Shaping a minibinder against a DUF3168 protein

The surface our binder covers is a patch of strands and loops, with a little helix at one side, on a DUF3168 domain-containing protein from Pseudomonadota. It is rich in acidic side chains, mixed with a tyrosine, prolines, glycines and a couple of arginines. The structures and binding effects we discuss all come from computer prediction, with no laboratory test behind them.

Here is the target: MARLLTAYLKRSDMPSRAALQQAIDRLPFALTLDDGYVPLQTSGYLPCTLDGEDAGFDLRFTDVGANARDLAMTFRWGGDPREEAAALAVCAALAKTFGAIVERDGDQLSSGHMLEQAKGALV

And here is our first working design, a helical minibinder of 89 residues: MLLLIFFLLLYYRLRRLAKRLAYREGNDPLRRKLEFEDGDAEEIKDPEELRRYALAVIRALIDAGFEEEAERAIEEHRRRFFERYLRER

Here is the predicted structure of the unmutated complex.
């Protein structure tokens, strides 16, 4: 299974850090986005925390043209299951609250499916 | 089995710490040593090999000036591992 998630959303629907954090706070994970996260500008490793421990991932933004969802957020992680869980949780919030379509290995994932994968990674 | 899990999780904890410190402190030499994808550590079946991986991250942290942070992470790992895997419930 690839260590990559891609979230597609409308640029106009991109949440602020605070709005994204509020959506994340409604999930069954205690994930905190780094204070230095800047929507549309962050590029590279983003050092988040999950349940009080470090759990970061690489995050990049790409303009994907004139499609209805014209922005792609690319999440990459290494073999560490805590980093996987963090990326999945953020993507679940994006899908649930901000209209993102999230793909992994060419398959669209629902927010519920992403949360189940995140729980499974942490066992 | 427990020893394998101990060193694998220690390795991951140390790498996460090192990535945070390298990113927030702007330490390019440390960042380059850490490579984002950590390969196939989860497929290693020899606990001594995983111990060497963890030691390599500890050395990188010490060389970059983060010895105290590495020591705290090791102590925290021992405490959390004991609570999760060795305490009877």
């Amino acid at each position: 299974m690839a260590r990559l998630l891609t979230a597609y959303l409308k640029r106009s629907d991109m949440p602020s850090r605070a709005a994204l954090q509020q959506a994340i706070d409604r999930l069954p994970f205690a994930l905190t986005l780094d204070d230095g996260y800047v929507p549309l500008q962050t590029s590279g490793y983003l050092p988040c925390t999950l349940d009080g421990e470090d759990a970061g991932f690489d995050l990049r933004f790409t303009d994907v043209g004139a499609n209805a969802r014209d922005l792609a957020m690319t999440f990459r992680w290494g073999g560490d299951p805590r980093e996987e869980a963090a990326a999945l949780a953020v993507c679940a919030a994006l899908a649930k609250t901000f209209g993102a379509i999230v793909e992994r290995d060419g398959d669209q994932l629902s927010s519920g499916h992403m949360l189940e994968q995140a729980k499974g990674a942490l066992v | 089995m427990l020893l394998l899990i101990f060193f694998l999780l220690l390795y991951y904890r140390l790498r996460r710490l090192a990535k945070r410190l390298a990113y927030r402190e702007g330490n390019d030499p440390l960042r380059r040593k850490l490579e984002f994808e950590d390969g196939d550590a989860e497929e290693i079946k020899d606990p001594e090999e995983l111990r060497r991986y963890a030691l390599a991250v500890i050395r990188a942290l010490i060389d970059a000036g983060f010895e105290e942070e590495a020591e705290r992470a090791i102590e925290e790992h021992r405490r959390r591992f004991f609570e999760r895997y060795l305490r009877e419930r």

We begin with three binder mutations, Y12L, K33I and G39P. Tyr12, on helix 1, lies against target Gly79, Asp80 and Pro81 and hydrogen bonds to the Gly79 backbone. The binder's Gly39, in a loop, makes a backbone hydrogen bond to target Arg3, while Lys33 has no lasting partner. Predicted binding is weaker. Leucine reaches only Asp80 and proline loses the loop's hydrogen bond, losses that probably outweigh a new salt bridge from binder Asp40 to Arg3.

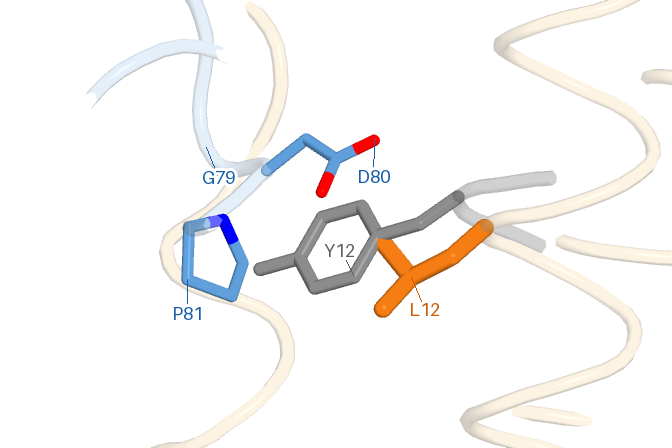
Y12L beside target Gly79, Asp80 and Pro81, with the old side chain gray, the new one orange and target residues blue. Here and below, any dashes link polar atoms that lie close in one sampled model; some don't hold up in repeat predictions, and the text doesn't count them.

Next, Y12L replaces that same tyrosine alongside G26R, at a loop position with no regular target contact. This design is predicted to bind much more weakly. It cannot be placed reliably on the target, so we have no contacts to explain the size of the drop.

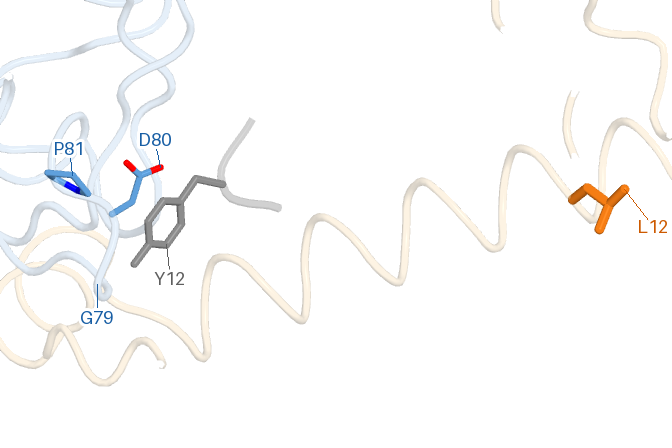
Y12L laid onto the earlier pose, with target Gly79, Asp80 and Pro81.

Now take R13N with F36Y. Binder Arg13 forms a salt bridge with target Glu53, and Phe36, on helix 2, makes no persistent contact. The predicted effect is negative. Neither new residue engages the target, which makes the lost charge pair the likelier cause.

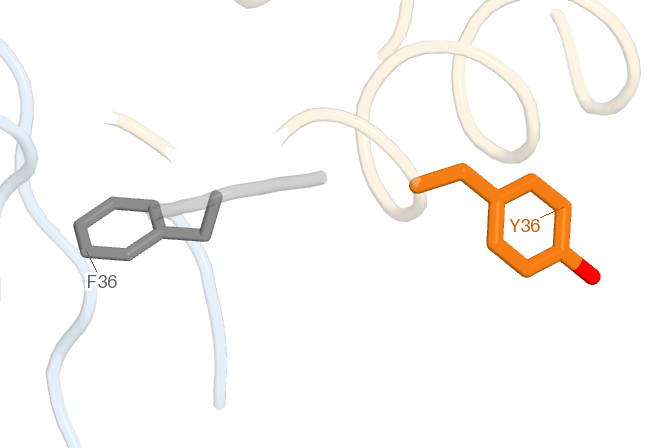
F36Y, with the old binder laid onto the new pose and no target residue near enough to draw.

Y12R, G39P and A41P change the tyrosine over the target's Gly79 loop, the glycine bonded to target Arg3, and an alanine without a partner. Together they are predicted to diminish binding. Arg12 keeps the hydrogen bond but no longer rests against Gly79, and Pro39 lets go of Arg3, although binder Asp40 picks it up. Either loss could contribute, as could a loop stiffened by prolines.

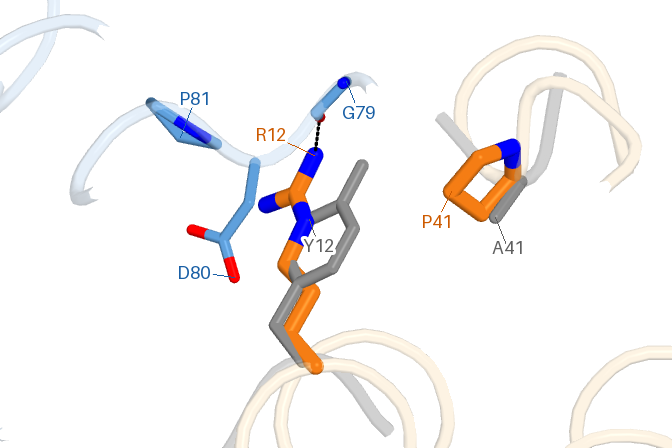
Y12R and A41P with target Gly79, Asp80 and Pro81.

Consider L17A, E37K and R84K. Binder Leu17 only grazes target Asp54, as Glu37 does target Arg3 and Gly78, and Arg84 does target Leu122 and Val123. Predicted binding is far weaker, with no trustworthy arrangement of the complex. Such faint contacts do not explain this, though a lysine near Arg3 might be repelled.

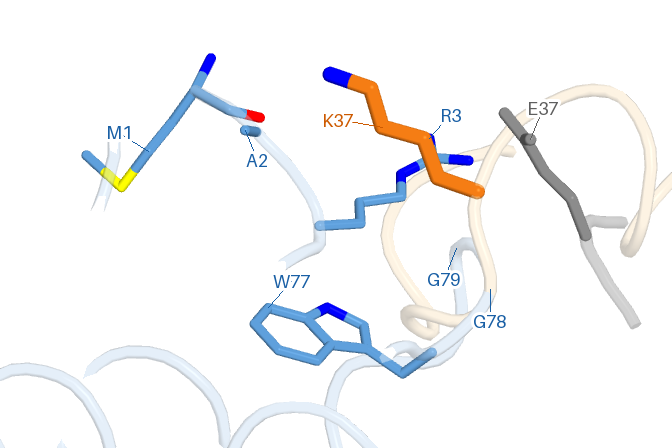
E37K on the earlier pose, with target residues including Arg3, Trp77 and Gly78.

Another design combines L17P, at that same leucine, with K19I and R80K. Binder Lys19 leans on target Tyr45 and pairs with Glu83, while Arg80, on helix 4, pairs with target Glu53. The set is predicted to be very damaging, and the binder's position becomes uncertain. Proline may disrupt helix 1, and isoleucine cannot make the lysine's salt bridge.

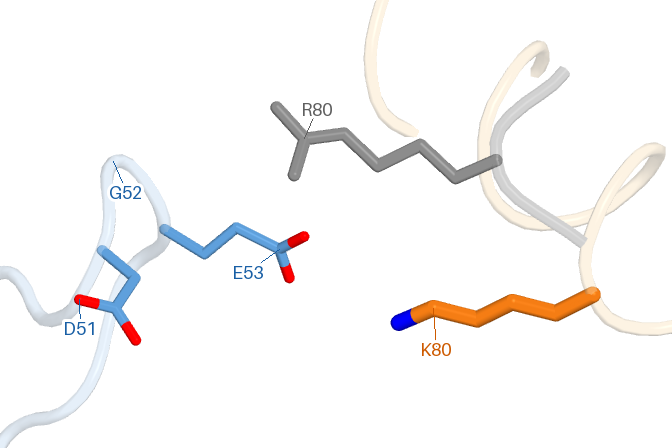
R80K on the earlier pose, beside target Asp51, Gly52 and Glu53.

What about R16S with Y23F? Binder Arg16 bridges to target Glu53 and Asp80, hydrogen bonds to the Asp54 backbone, and lies against Arg82 despite their like charges. Binder Tyr23 rests on target Tyr45 and Pro47. The pair is predicted to diminish binding sharply. Phe23 preserves the ring's contacts, but Ser16 merely touches Asp54, so the arginine's lost network is the probable cause.

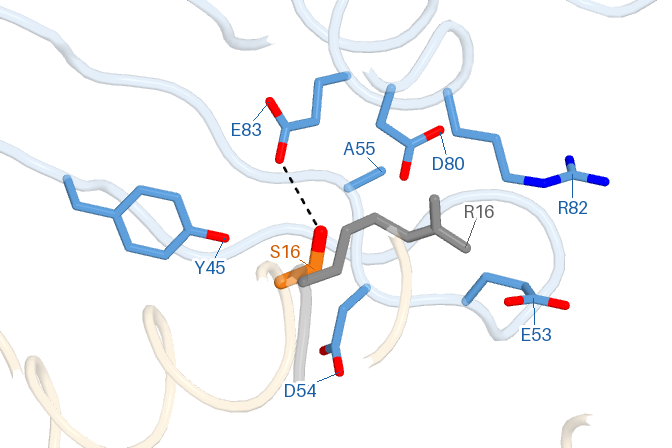
R16S among target residues including Glu53, Asp54, Asp80 and Arg82.

Y23P replaces the ring on target Tyr45 and Pro47, and comes with F36Y at the unengaged phenylalanine. The predicted effect is strongly negative, and no dependable complex emerges. Proline offers no aromatic surface and may also distort helix 1.

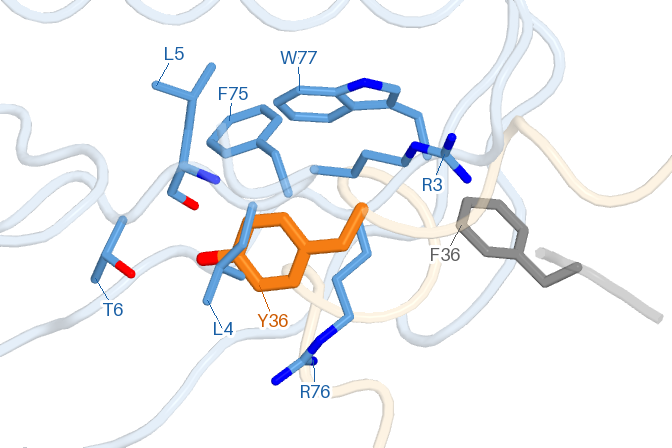
F36Y on the earlier pose, with target residues including Arg3, Phe75 and Trp77.

We turn to R24Q, R80A and R84Y. Binder Arg24 and Arg80 pair with target Asp34 and Glu53 respectively, and Arg84 brushes the end of the target chain. Predicted binding is much weaker, and the docking is unresolved. Removing three positive charges plausibly costs attraction to this acidic surface.

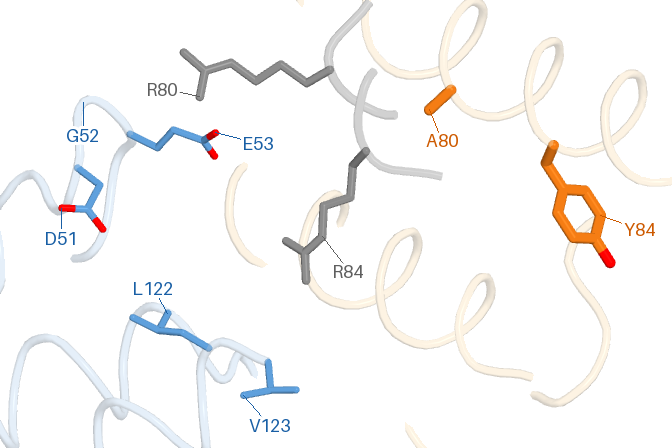
R80A and R84Y on the earlier pose, with target residues including Glu53, Leu122 and Val123.

Now come P29Y, E42D and E76K. Binder Glu42, in a loop, pairs with target Arg3, whereas Pro29 on helix 2 and Glu76 on helix 4 have no stable partners. This design is predicted to bind more tightly, and it becomes the working design with all three mutations. Asp42 keeps the bridge, Tyr29 stays unengaged, and Lys76 gains a bridge to target Glu53, while binder Arg16 gives up its own and Arg80 fits less closely there. Reversing a charge near an acid is the likeliest benefit, though it is not tested alone.

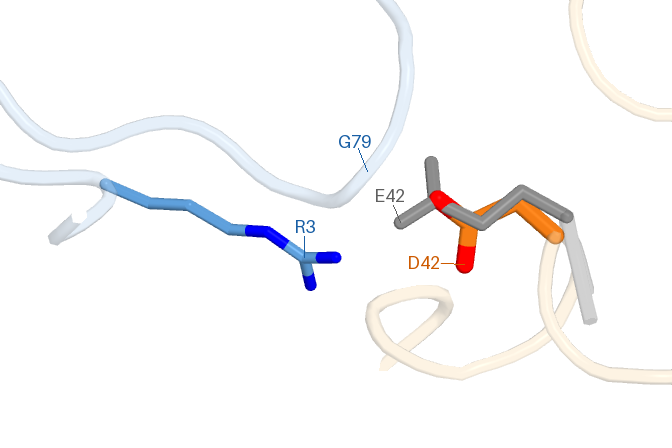
E42D with target Arg3 and Gly79.

On that background we have M1N and R24K. Binder Met1 makes no sustained contact, and Arg24 pairs with target Asp34. The mutations are predicted to boost binding, so both join the working design. Asn1 remains free of the target, but Lys24 bridges to both Asp34 and Asp35. The lysine's compact charged tip may suit these neighbouring acids better.

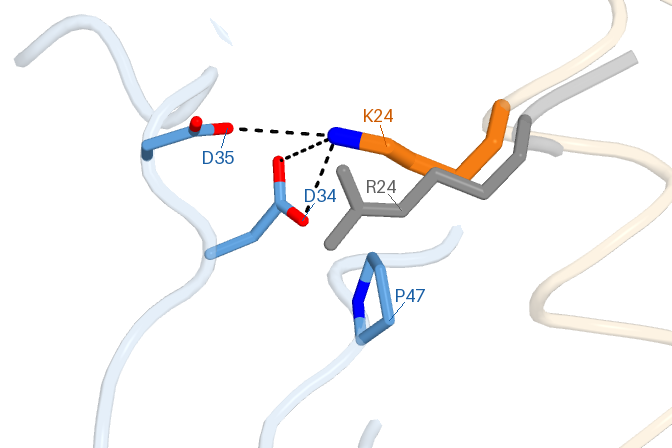
R24K with target Asp34, Asp35 and Pro47.

Y12K and R20I both alter helix 1. Tyr12 still covers target Gly79 through Pro81, and binder Arg20 lies along target Pro47 and pairs with Asp54. The design is predicted to bind far more weakly, without a well-defined placement. Lysine lacks the flat ring and isoleucine lacks the charge, so two anchors may be failing together.

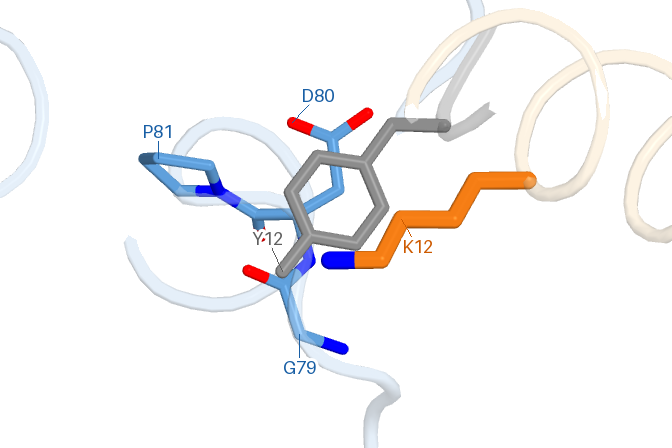
Y12K with target Gly79, Asp80 and Pro81.

Y12P, R13S and R16M replace that tyrosine, the arginine paired with target Glu53, and the arginine holding target Asp54 and Asp80. The predicted effect is large and negative. We get no reliable contacts, but a proline in the helix and two missing positive charges are all reasonable suspects.

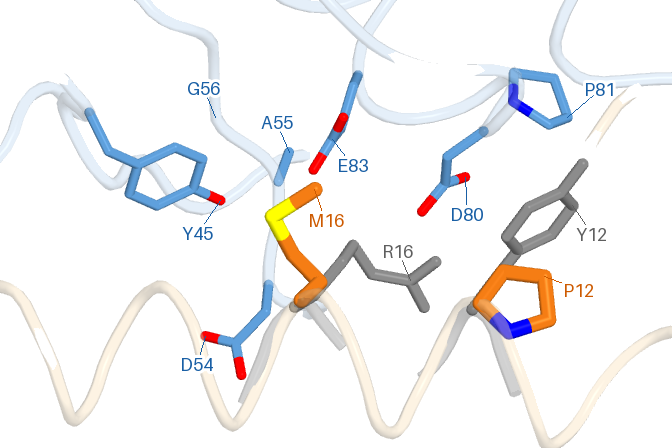
R16M and Y12P on the earlier pose, with target residues including Asp54, Asp80 and Pro81.

With R16H, R20D and R80N, we change the arginines bridging to target Asp80, Asp54 and Glu53, respectively. This is predicted to be severely damaging, leaving the binding geometry in doubt. Histidine is mostly neutral, asparagine is uncharged, and the new aspartate would probably repel Asp54.

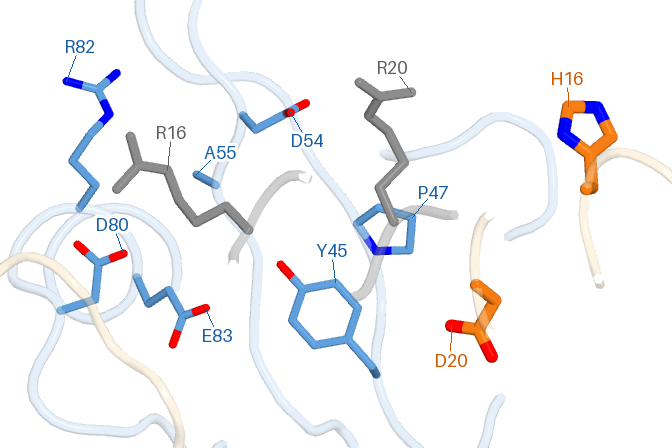
R16H and R20D on the earlier pose, with target residues including Pro47, Asp54 and Asp80.

Look next at E37G and G39D. In the working design, Glu37 has no consistent partner and Gly39 just skims target Arg3. Predicted binding is far weaker, and the complex cannot be modelled with confidence. The old contacts offer little explanation. Perhaps glycine loosens helix 2, or the loop needs its flexibility at position 39.

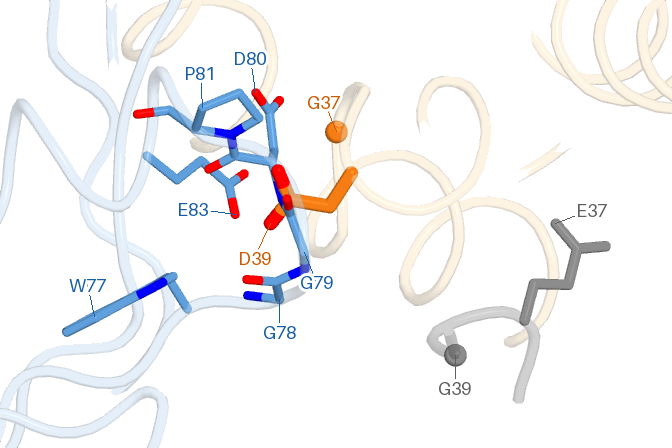
G39D and E37G on the earlier pose, with target residues including Gly78, Gly79 and Asp80.

Y12F, K24R and G39F change the tyrosine bonded to target Gly79, the lysine paired with target Asp34 and Asp35, and the glycine near target Arg3. They are predicted to diminish binding. Phe12 keeps the ring contacts without the hydrogen bond, Arg24 reaches only Asp34, and Phe39 scarcely meets the target. These changes seem to outweigh a new hydrogen bond from binder Tyr23 to Asp34.

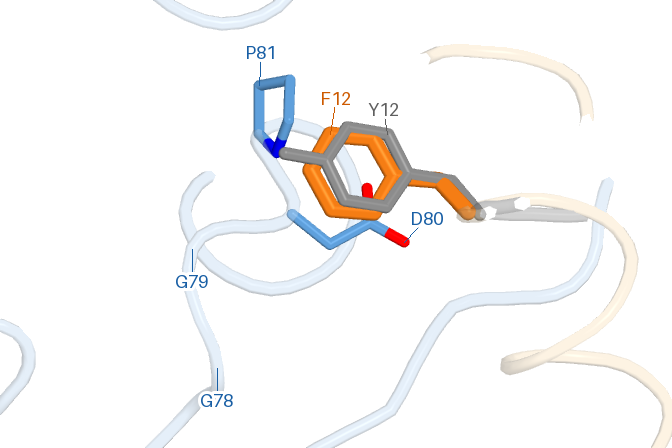
Y12F with target Gly78, Gly79, Asp80 and Pro81.

Then there is E35A with R80K. Binder Glu35 has no regular contact, and Arg80 bridges to target Glu53. The pair is predicted to be tolerated, with binding about the same, and the working design stays as it is. Lys80 only brushes Glu53, perhaps at little cost because binder Arg13 and Lys76 already pair with that acid.

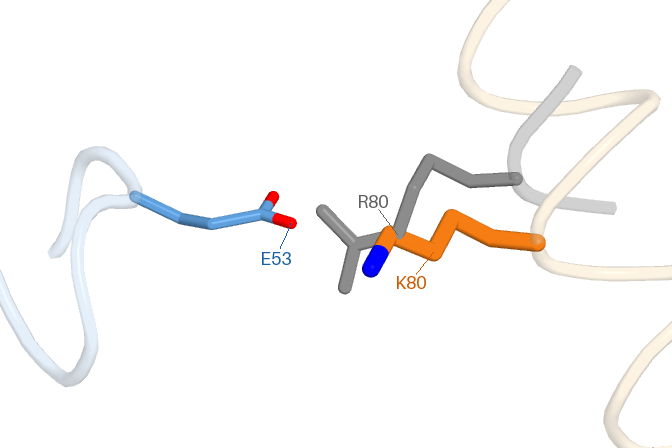
R80K with target Glu53.

The best design overall therefore carries M1N, R24K, P29Y, E42D and E76K. Its interface is modelled with confidence, and it is predicted to bind more tightly than the starting design.

Its sequence is: NLLLIFFLLLYYRLRRLAKRLAYKEGNDYLRRKLEFEDGDADEIKDPEELRRYALAVIRALIDAGFEEEAERAIEKHRRRFFERYLRER

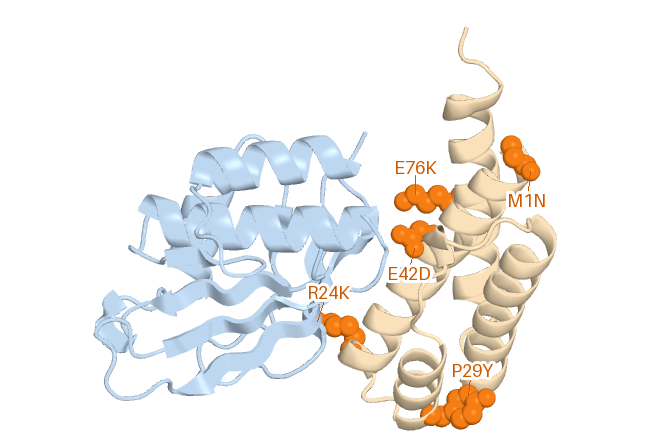
The whole final complex, with the target pale blue, the binder pale orange and side chains that differ from the start as orange spheres.

So what does this target want? The predictions favor an intact helix 1 that presents positive charges between two aromatic rings. On the binder, that means Tyr12, whose ring and hydroxyl both suit the target's Gly79 loop, and an aromatic residue at 23 over target Tyr45 and Pro47. Between them, binder Arg13, Arg16, Lys19 and Arg20 meet target Glu53, Asp80, Glu83 and Asp54, respectively. Around this core, they favor lysine at 24 for target Asp34 and Asp35, basic residues at 76 and 80 near target Glu53, and acids at 40 and 42 for target Arg3.

They argue against prolines in helix 1, against removing or reversing its positive charges, and against replacing binder Tyr12 or Gly39. Since every design changes several residues at once, each of these preferences remains an inference.